The target is a DUF4157 domain-containing protein from Bacteroidales.

Target sequence: MIIKSRLIPDGICLNLFGTYWTRDKSWITDKVINHEKIHTAQQRELLFLPFYLLYLVEWCVKRCFYPSWTEAYYNISFEREAYRYGHDFQYLKRRKHYAWLRYLSDSKA

Starting minibinder: LFFLAAALGPPATFRPGMSPEQKERRMQQFITIMILITELLFALLSGDSEKARRTIEELEDFADEIDEEAAQ

This is the structural model for those sequences.
């Protein structure tokens, strides 16, 4: 379910508890939706609220290793899983619980 | 707490073609909105209806600023 809201900055699509929030739907492709479905699976297996705490903690840690917000964002384990499989529309059928754990270690320098 | 955690690290997707500077600015805008929403929730829980009203006005003013920027 995609929700339009003036409170979402332009060019962002957020996944809040399995609902997708954006200011403008025109750029939201099936690939973007698949990416967000992976995030919904992550949230569900972590009981939603603990997911957000873990995401925040990992972001804070990654900011120590990366010079910018966006570089830290792309190296968060949850985002690495979602981007890795965002083009694979069959991935969620075979996804194992806690698949994001394989992406915790940072292989980028 | 819940909105604060979401504001500081929400799972998000950016529109293609945005520069790193644009991404950071859009995230700063989102963080400001989440802070205001958190303040509204605390005002409602504490029963401070005047602070709740002021916070709603701040949210509306900020959303209008985003609309103006998006139109440029």
């Amino acid at each position: 379910m995609i929700i339009k809201s003036r409170l979402i900055p332009d060019g962002i699509c957020l996944n809040l508890f399995g609902t997708y929030w954006t200011r403008d739907k025109s750029w939201i492709t099936d690939k973007v939706i698949n990416h967000e479905k992976i995030h919904t699976a992550q949230q569900r297996e972590l009981l939603f609220l603990p997911f957000y705490l873990l995401y925040l903690v990992e972001w804070c840690v990654k900011r120590c290793f990366y010079p910018s917000w966006t570089e830290a964002y792309y190296n968060i384990s949850f985002e690495r899983e979602a981007y890795r499989y965002g083009h694979d529309f069959q991935y969620l059928k075979r996804r194992k619980h806690y698949a994001w754990l394989r992406y915790l270690s940072d292989s980028k320098a | 707490l819940f909105f604060l955690a979401a504001a500081l690290g929400p799972p998000a997707t950016f529109r293609p073609g945005m520069s790193p500077e644009q991404k950071e600015r859009r995230m700063q805008q989102f963080i400001t909105i989440m802070i205001l929403i958190t303040e509204l929730l605390f005002a409602l829980l504490s029963g401070d209806s005047e602070k709740a009203r002021r916070t709603i006005e701040e949210l509306e003013d900020f959303a209008d600023e985003i609309d103006e920027e998006a139109a440029q």

All structures and binding effects here are predicted by computation; none has been measured.

## Mutant 1

The starting design is the first template, the running best on which changes are made. It receives F2->V, P11->D and F14->V. Binder F2 touches target F17 and L49, and F14 touches target I12 and Y73. P11 makes a backbone hydrogen bond with target N15 and lies against H39, F51 and Y55.

The mutant is predicted to bind more weakly and cannot be placed reliably. Shrinking two aromatics and putting a charge among the target's rings could each contribute.

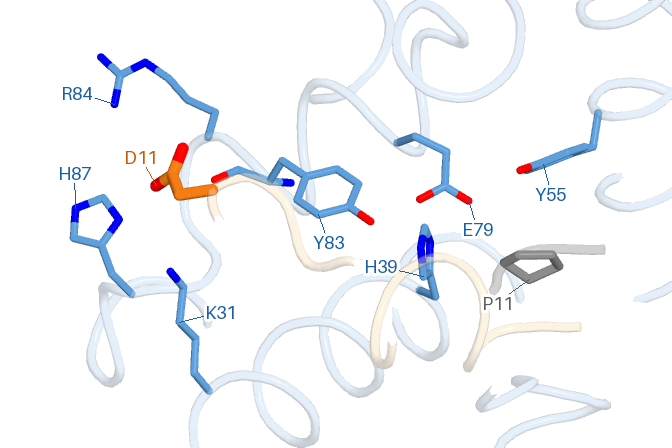
P11->D, laid onto the earlier design's pose near target H39, Y55 and E79, with the old side chain gray, the new one orange and target residues blue. Each close-up shows one of several predicted models, with close polar atoms joined by dashes; the text goes by what most predictions agree on, which may be fewer bonds.

## Mutant 2

The changes are P11->S, T13->H and M18->K. Binder P11 sits by target N15 and H39, T13 hydrogen-bonds to target C13 and E36, and M18 touches target G11.

The set is predicted to be tolerated, and the template stays. S11 still hydrogen-bonds to N15. H13 keeps the backbone bond to C13 and reaches target W27, H35 and Y83. K18 forms a salt bridge with target D10 while binder R15 loses its own, so gains and losses may cancel.

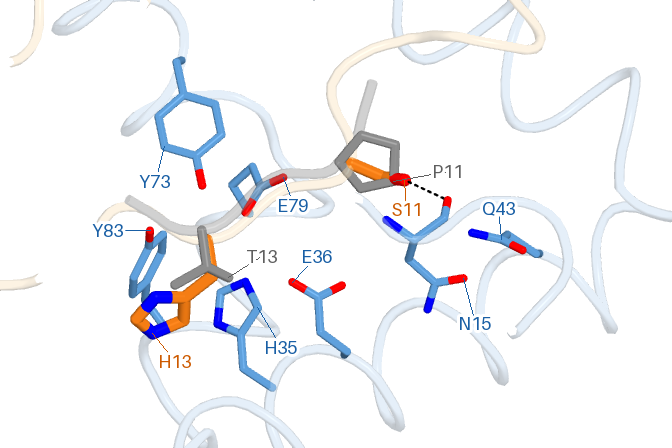
T13->H and P11->S beside target N15, H35, E36 and Y83.

## Mutant 3

This mutant combines P11->Y, M18->H and K23->L. In the template, P11 nestles among target H39, F51 and Y55, M18 meets target G11, and K23 hydrogen-bonds to target Y74.

The modelled interface deteriorates, with no dependable binding position. Tyrosine may be too bulky at position 11, and leucine cannot make the lysine's hydrogen bond, but these effects are not separable.

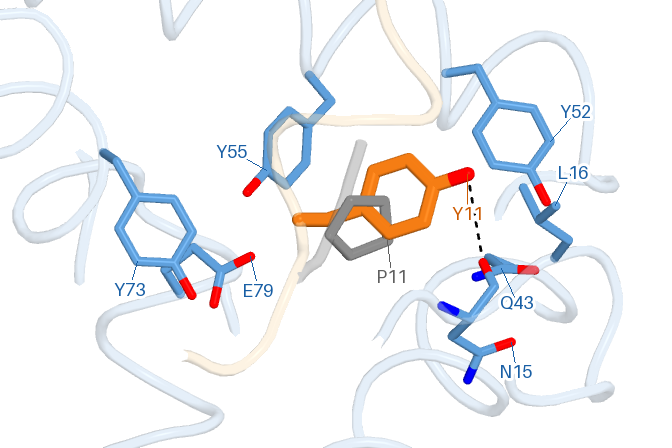
P11->Y near target N15, Y52 and Y55.

## Mutant 4

D67->E lengthens an acid in the binder's third helix that forms salt bridges with target R6 and R23.

Predicted binding is about the same, so D67 stays. E67 pairs only with R6, and binder D64 loses its bridge to that arginine. Retaining the negative charge may be enough here.

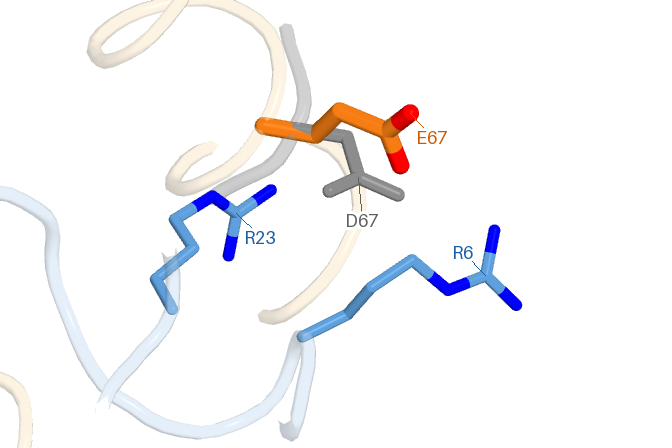
D67->E with target R6 and R23.

## Mutant 5

G9->F and E60->K replace binder residues that only graze target Y55 and R6, respectively.

The pair is predicted to be tolerated and is not kept. F9 rests against target Y55 and W69, while K60 has no lasting contact. The added aromatic contact brings no net gain in this combination.

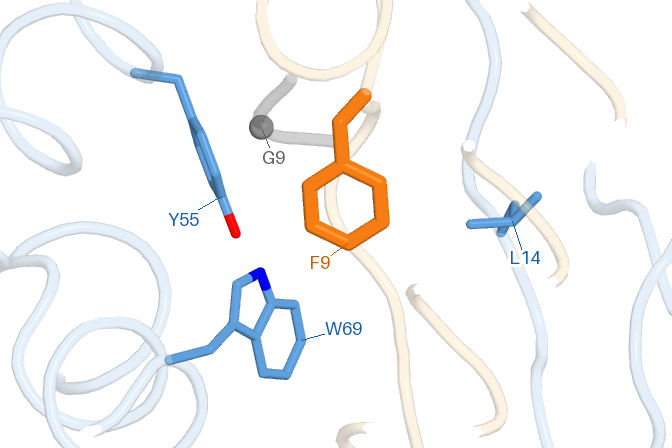
G9->F with target L14, Y55 and W69.

## Mutant 6

Next come R15->H, M27->F and F30->I. Binder R15 forms a salt bridge with target D10, bonds to the G11 backbone and touches W27. M27 contacts target W69, and F30 contacts target P9 and L14.

The modelled interface holds level, leaving the template in place. H15 loses the salt bridge but keeps the other contacts, F27 adds target Y73, and I30 adds target I12. The extra nonpolar contact may offset the lost charge pair.

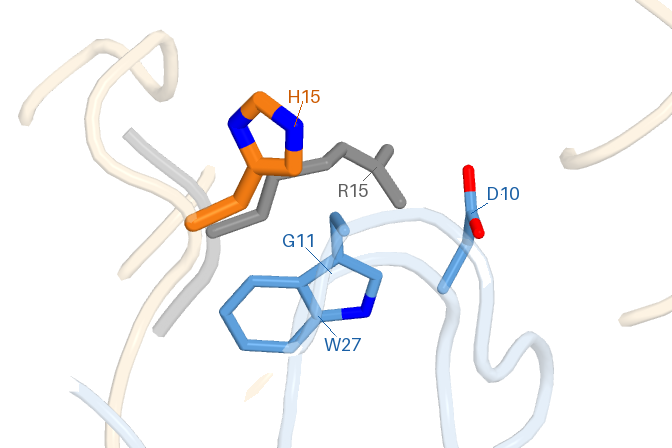
R15->H beside target D10, G11 and W27.

## Mutant 7

The changes are R26->G and I66->D. Binder R26 lies along target P9, D10 and I12 and hydrogen-bonds to the D10 backbone. I66 leans on target R23.

Together they are predicted to impair binding, and the binder's placement becomes uncertain. Glycine removes the side-chain contacts and may loosen the second helix, while aspartate replaces a nonpolar contact with a charge. Either could be responsible.

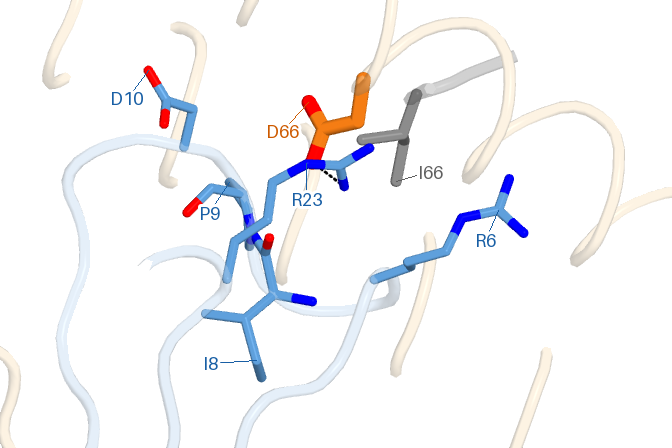
I66->D near target R6, P9, D10 and R23.

## Mutant 8

T13->V is paired with R26->Q. T13, in the binder's short strand, pairs with the target C13 backbone, touches V32 and hydrogen-bonds to E36. R26 contacts target P9, D10 and I12.

This mutant is predicted to bind more tightly and becomes the template. V13 keeps the backbone pairing and fits against target H35, E36 and Y83, while Q26 touches P9 and I12. The backbones of binder A12 and F14 gain hydrogen bonds to target E79 and Y83, respectively. Valine favors strands and may seat this one better, though neither change is tested alone.

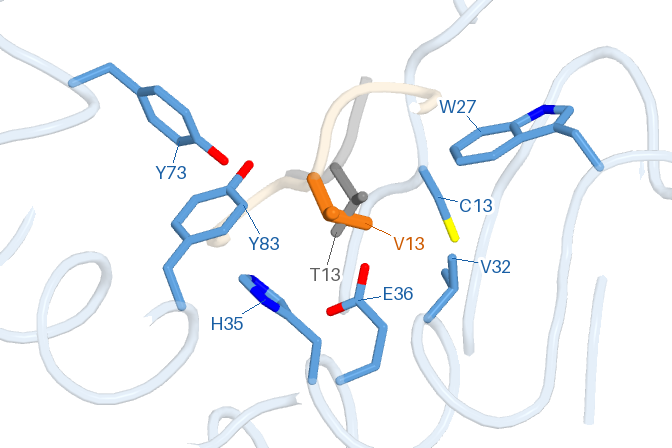
T13->V among target C13, H35, E36 and Y83.

## Mutant 9

A12->F enlarges a binder strand residue whose backbone hydrogen-bonds to target Y73 and E79.

The change is predicted to be advantageous and is carried forward. F12 retains both bonds and adds contacts with target I12, L14, W59 and Y73. Its ring probably fills a hydrophobic hollow that alanine leaves empty.

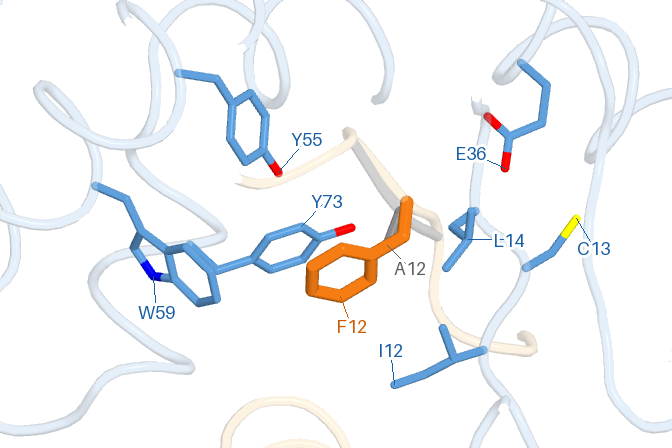
A12->F among target I12, L14, W59 and Y73.

## Mutant 10

F12->P and F14->M alter the same strand. Binder F12 occupies the hollow by target L14 and W59. F14 touches target I12, Y73 and Y74, and its backbone bonds to Y83.

The pair is predicted to be damaging, so both phenylalanines stay. P12 loses target I12, L14, W59 and the E79 bond, and M14 also loses I12. Proline lacks a backbone NH, which may compound the loss of the two rings.

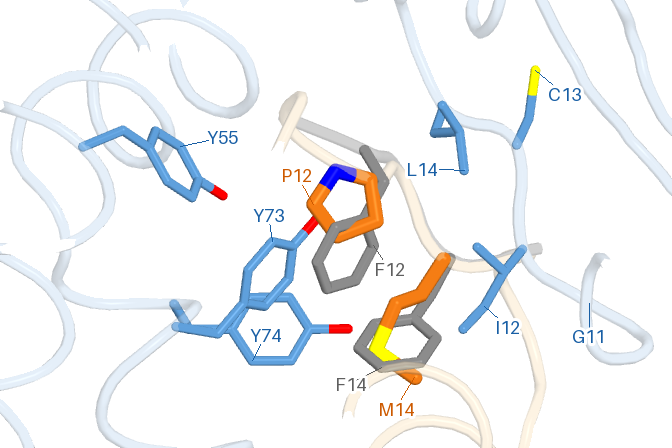
F12->P and F14->M near target I12, L14, Y73 and Y74.

## Mutant 11

L1->E and M34->Q replace binder residues that touch target L49 and W59, respectively.

Little changes in predicted binding, and the template stands. Neither polar replacement maintains a contact, suggesting that these two nonpolar contacts contribute little.

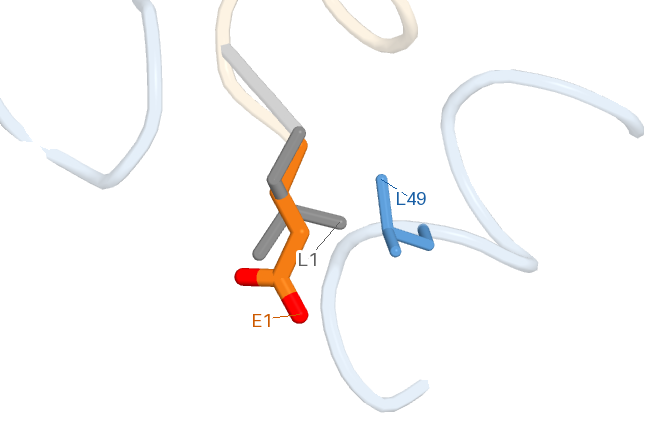
L1->E near target L49.

## Mutant 12

The changes are I31->T, where the binder's second helix meets target W69, and L59->Q, where its third meets target L7.

Binding is predicted to weaken, and both are dropped. T31 leaves W69 and Q59 only brushes L7. The binder strand also loses its hydrogen bonds to target E79 and Y83, so these hydrophobic helix residues may help hold it in position.

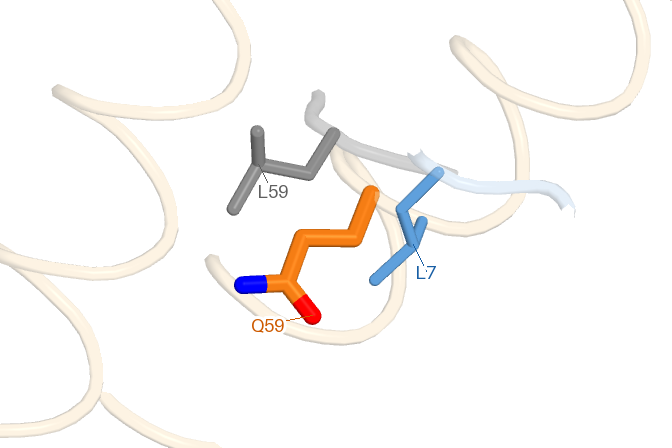
L59->Q beside target L7.

## Mutant 13

A63->M extends a residue in the binder's third helix that touches target R6.

It is predicted to be tolerated, and the template is unchanged. M63 reaches target L7 as well, but that contact alone appears to add little.

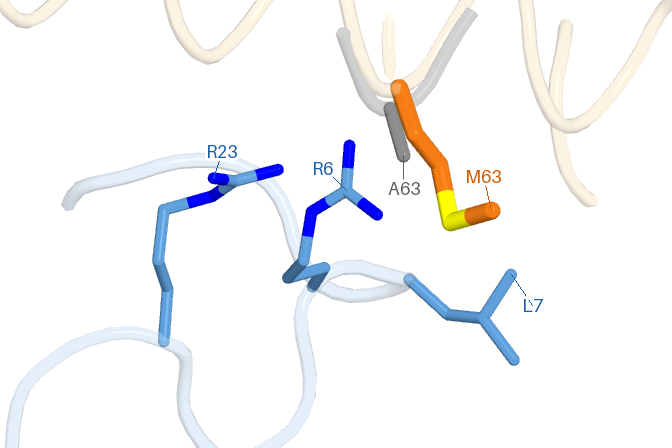
A63->M with target R6, L7 and R23.

## Mutant 14

This mutant carries P11->I and F14->Y. Binder P11 bonds to the target N15 backbone amid H39, F51, Y52 and Y55. F14 lies against target I12, Y73 and Y74.

The modelled interface neither improves nor deteriorates, and the template stays. I11 reproduces the proline's contacts. Y14 keeps the ring contacts and adds target T70, although the backbone bond to target Y83 is lost. Both replacements probably preserve enough of the original shape.

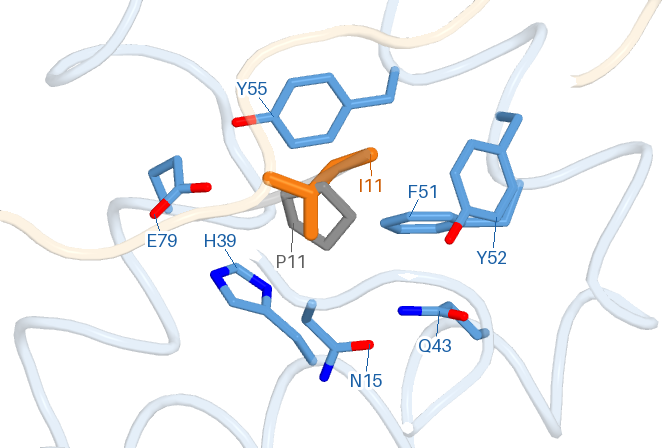
P11->I among target N15, H39, F51, Y52 and Y55.

## Mutant 15

The changes are A5->I, F12->S and R15->P. Binder A5 touches target F17 and Y52, F12 fills the hydrophobic hollow, and R15 bonds to target D10 and G11.

The mutant is predicted to bind far more weakly, with no credible docked arrangement. Serine would empty the hollow, proline cannot donate a backbone hydrogen bond to G11, and isoleucine may crowd its site. Their shares are unknown.

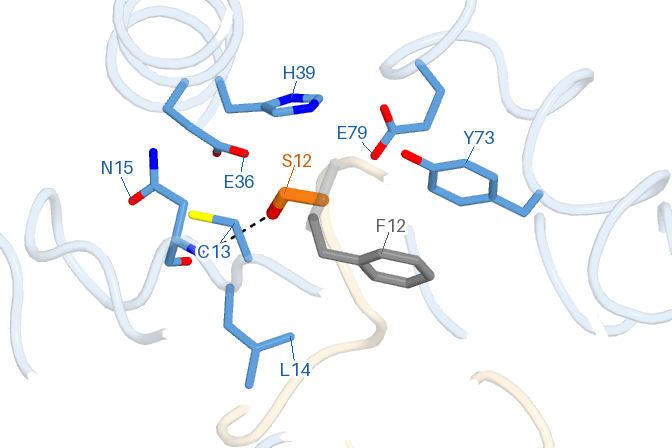
F12->S near target C13, L14, Y73 and E79.

## Mutant 16

F2->H, P10->G and Q26->N are made together. In the template, F2 touches target L16 and W21, P10 touches target L14 and L16, and Q26 hydrogen-bonds to the target D10 backbone.

The modelled interface improves, making this the template. H2 has no persistent contact, G10 only skims the target, and N26 keeps the D10 bond. Binder F14 gains target T70. The contacts do not readily explain the improvement; glycine might let the loop before the strand relax.

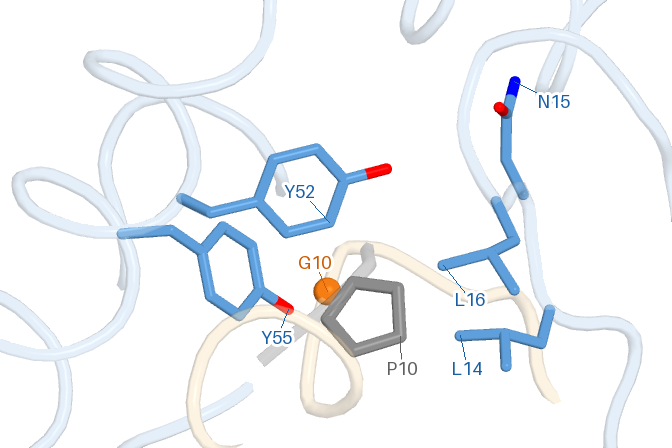
P10->G near target L14, L16, Y52 and Y55.

## Mutant 17

The changes are L45->E, F62->V and A63->M. Binder L45 and F62 have no regular contact with the target, while A63 touches target R6.

The combination is predicted to improve binding and is kept. M63 touches target R6 and L7 and makes a backbone hydrogen bond to R23, while binder I66 gains target P9. E45 and V62 remain off the interface. Since A63->M alone was neutral on an earlier template, the other changes may help indirectly, perhaps by shifting the helices.

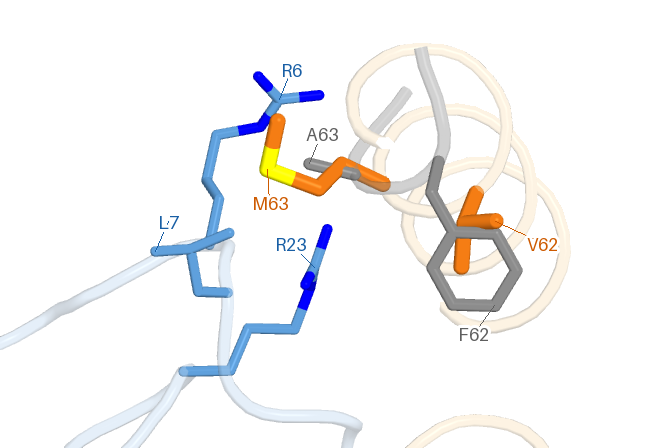
A63->M and F62->V near target R6, L7 and R23.

## What the predictions favor

Mutant 17 is the best design overall and is predicted to bind far more tightly than the start.

Final sequence: LHFLAAALGGPFVFRPGMSPEQKERNMQQFITIMILITELLFALESGDSEKARRTIEELEDVMDEIDEEAAQ

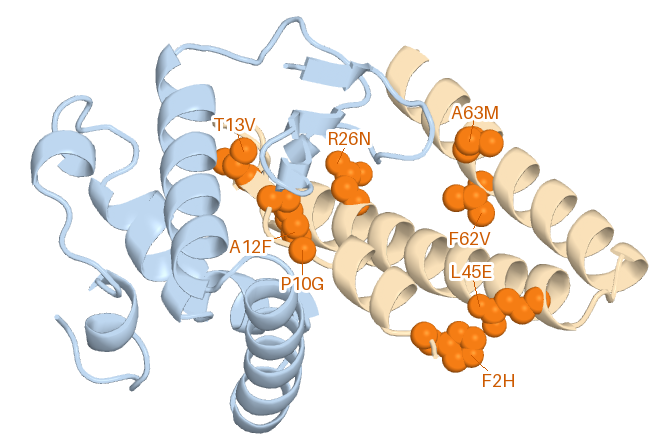
The final complex, with the target pale blue, the binder pale orange and side chains that differ from the start as orange spheres.

The predictions favor an interface centered on binder positions 11 to 15, with backbone hydrogen bonds to target N15, C13 and G11. Phenylalanine at 12, against target I12, L14 and Y73, is the only gain isolated by a single change. Valine suits 13, and an aromatic ring suits 14, beside target Y73 and Y74. Position 11 accepts proline, isoleucine or serine.

The helices appear to support this strand. Hydrophobic side chains at binder 27, 30 and 31 cover target P9, I12 and W69, and those at 59 and 63 lie toward target L7. A neutral amide serves at 26, near target D10, while acids at 64 and 67 complement target R6 and R23.

The changes to avoid all come from combined mutants, so each is only a suspect: aspartate or tyrosine at binder 11, proline at 12 or 15, serine at 12, loss of the ring at 14, glycine at 26, and polar replacements at 31, 59 or 66.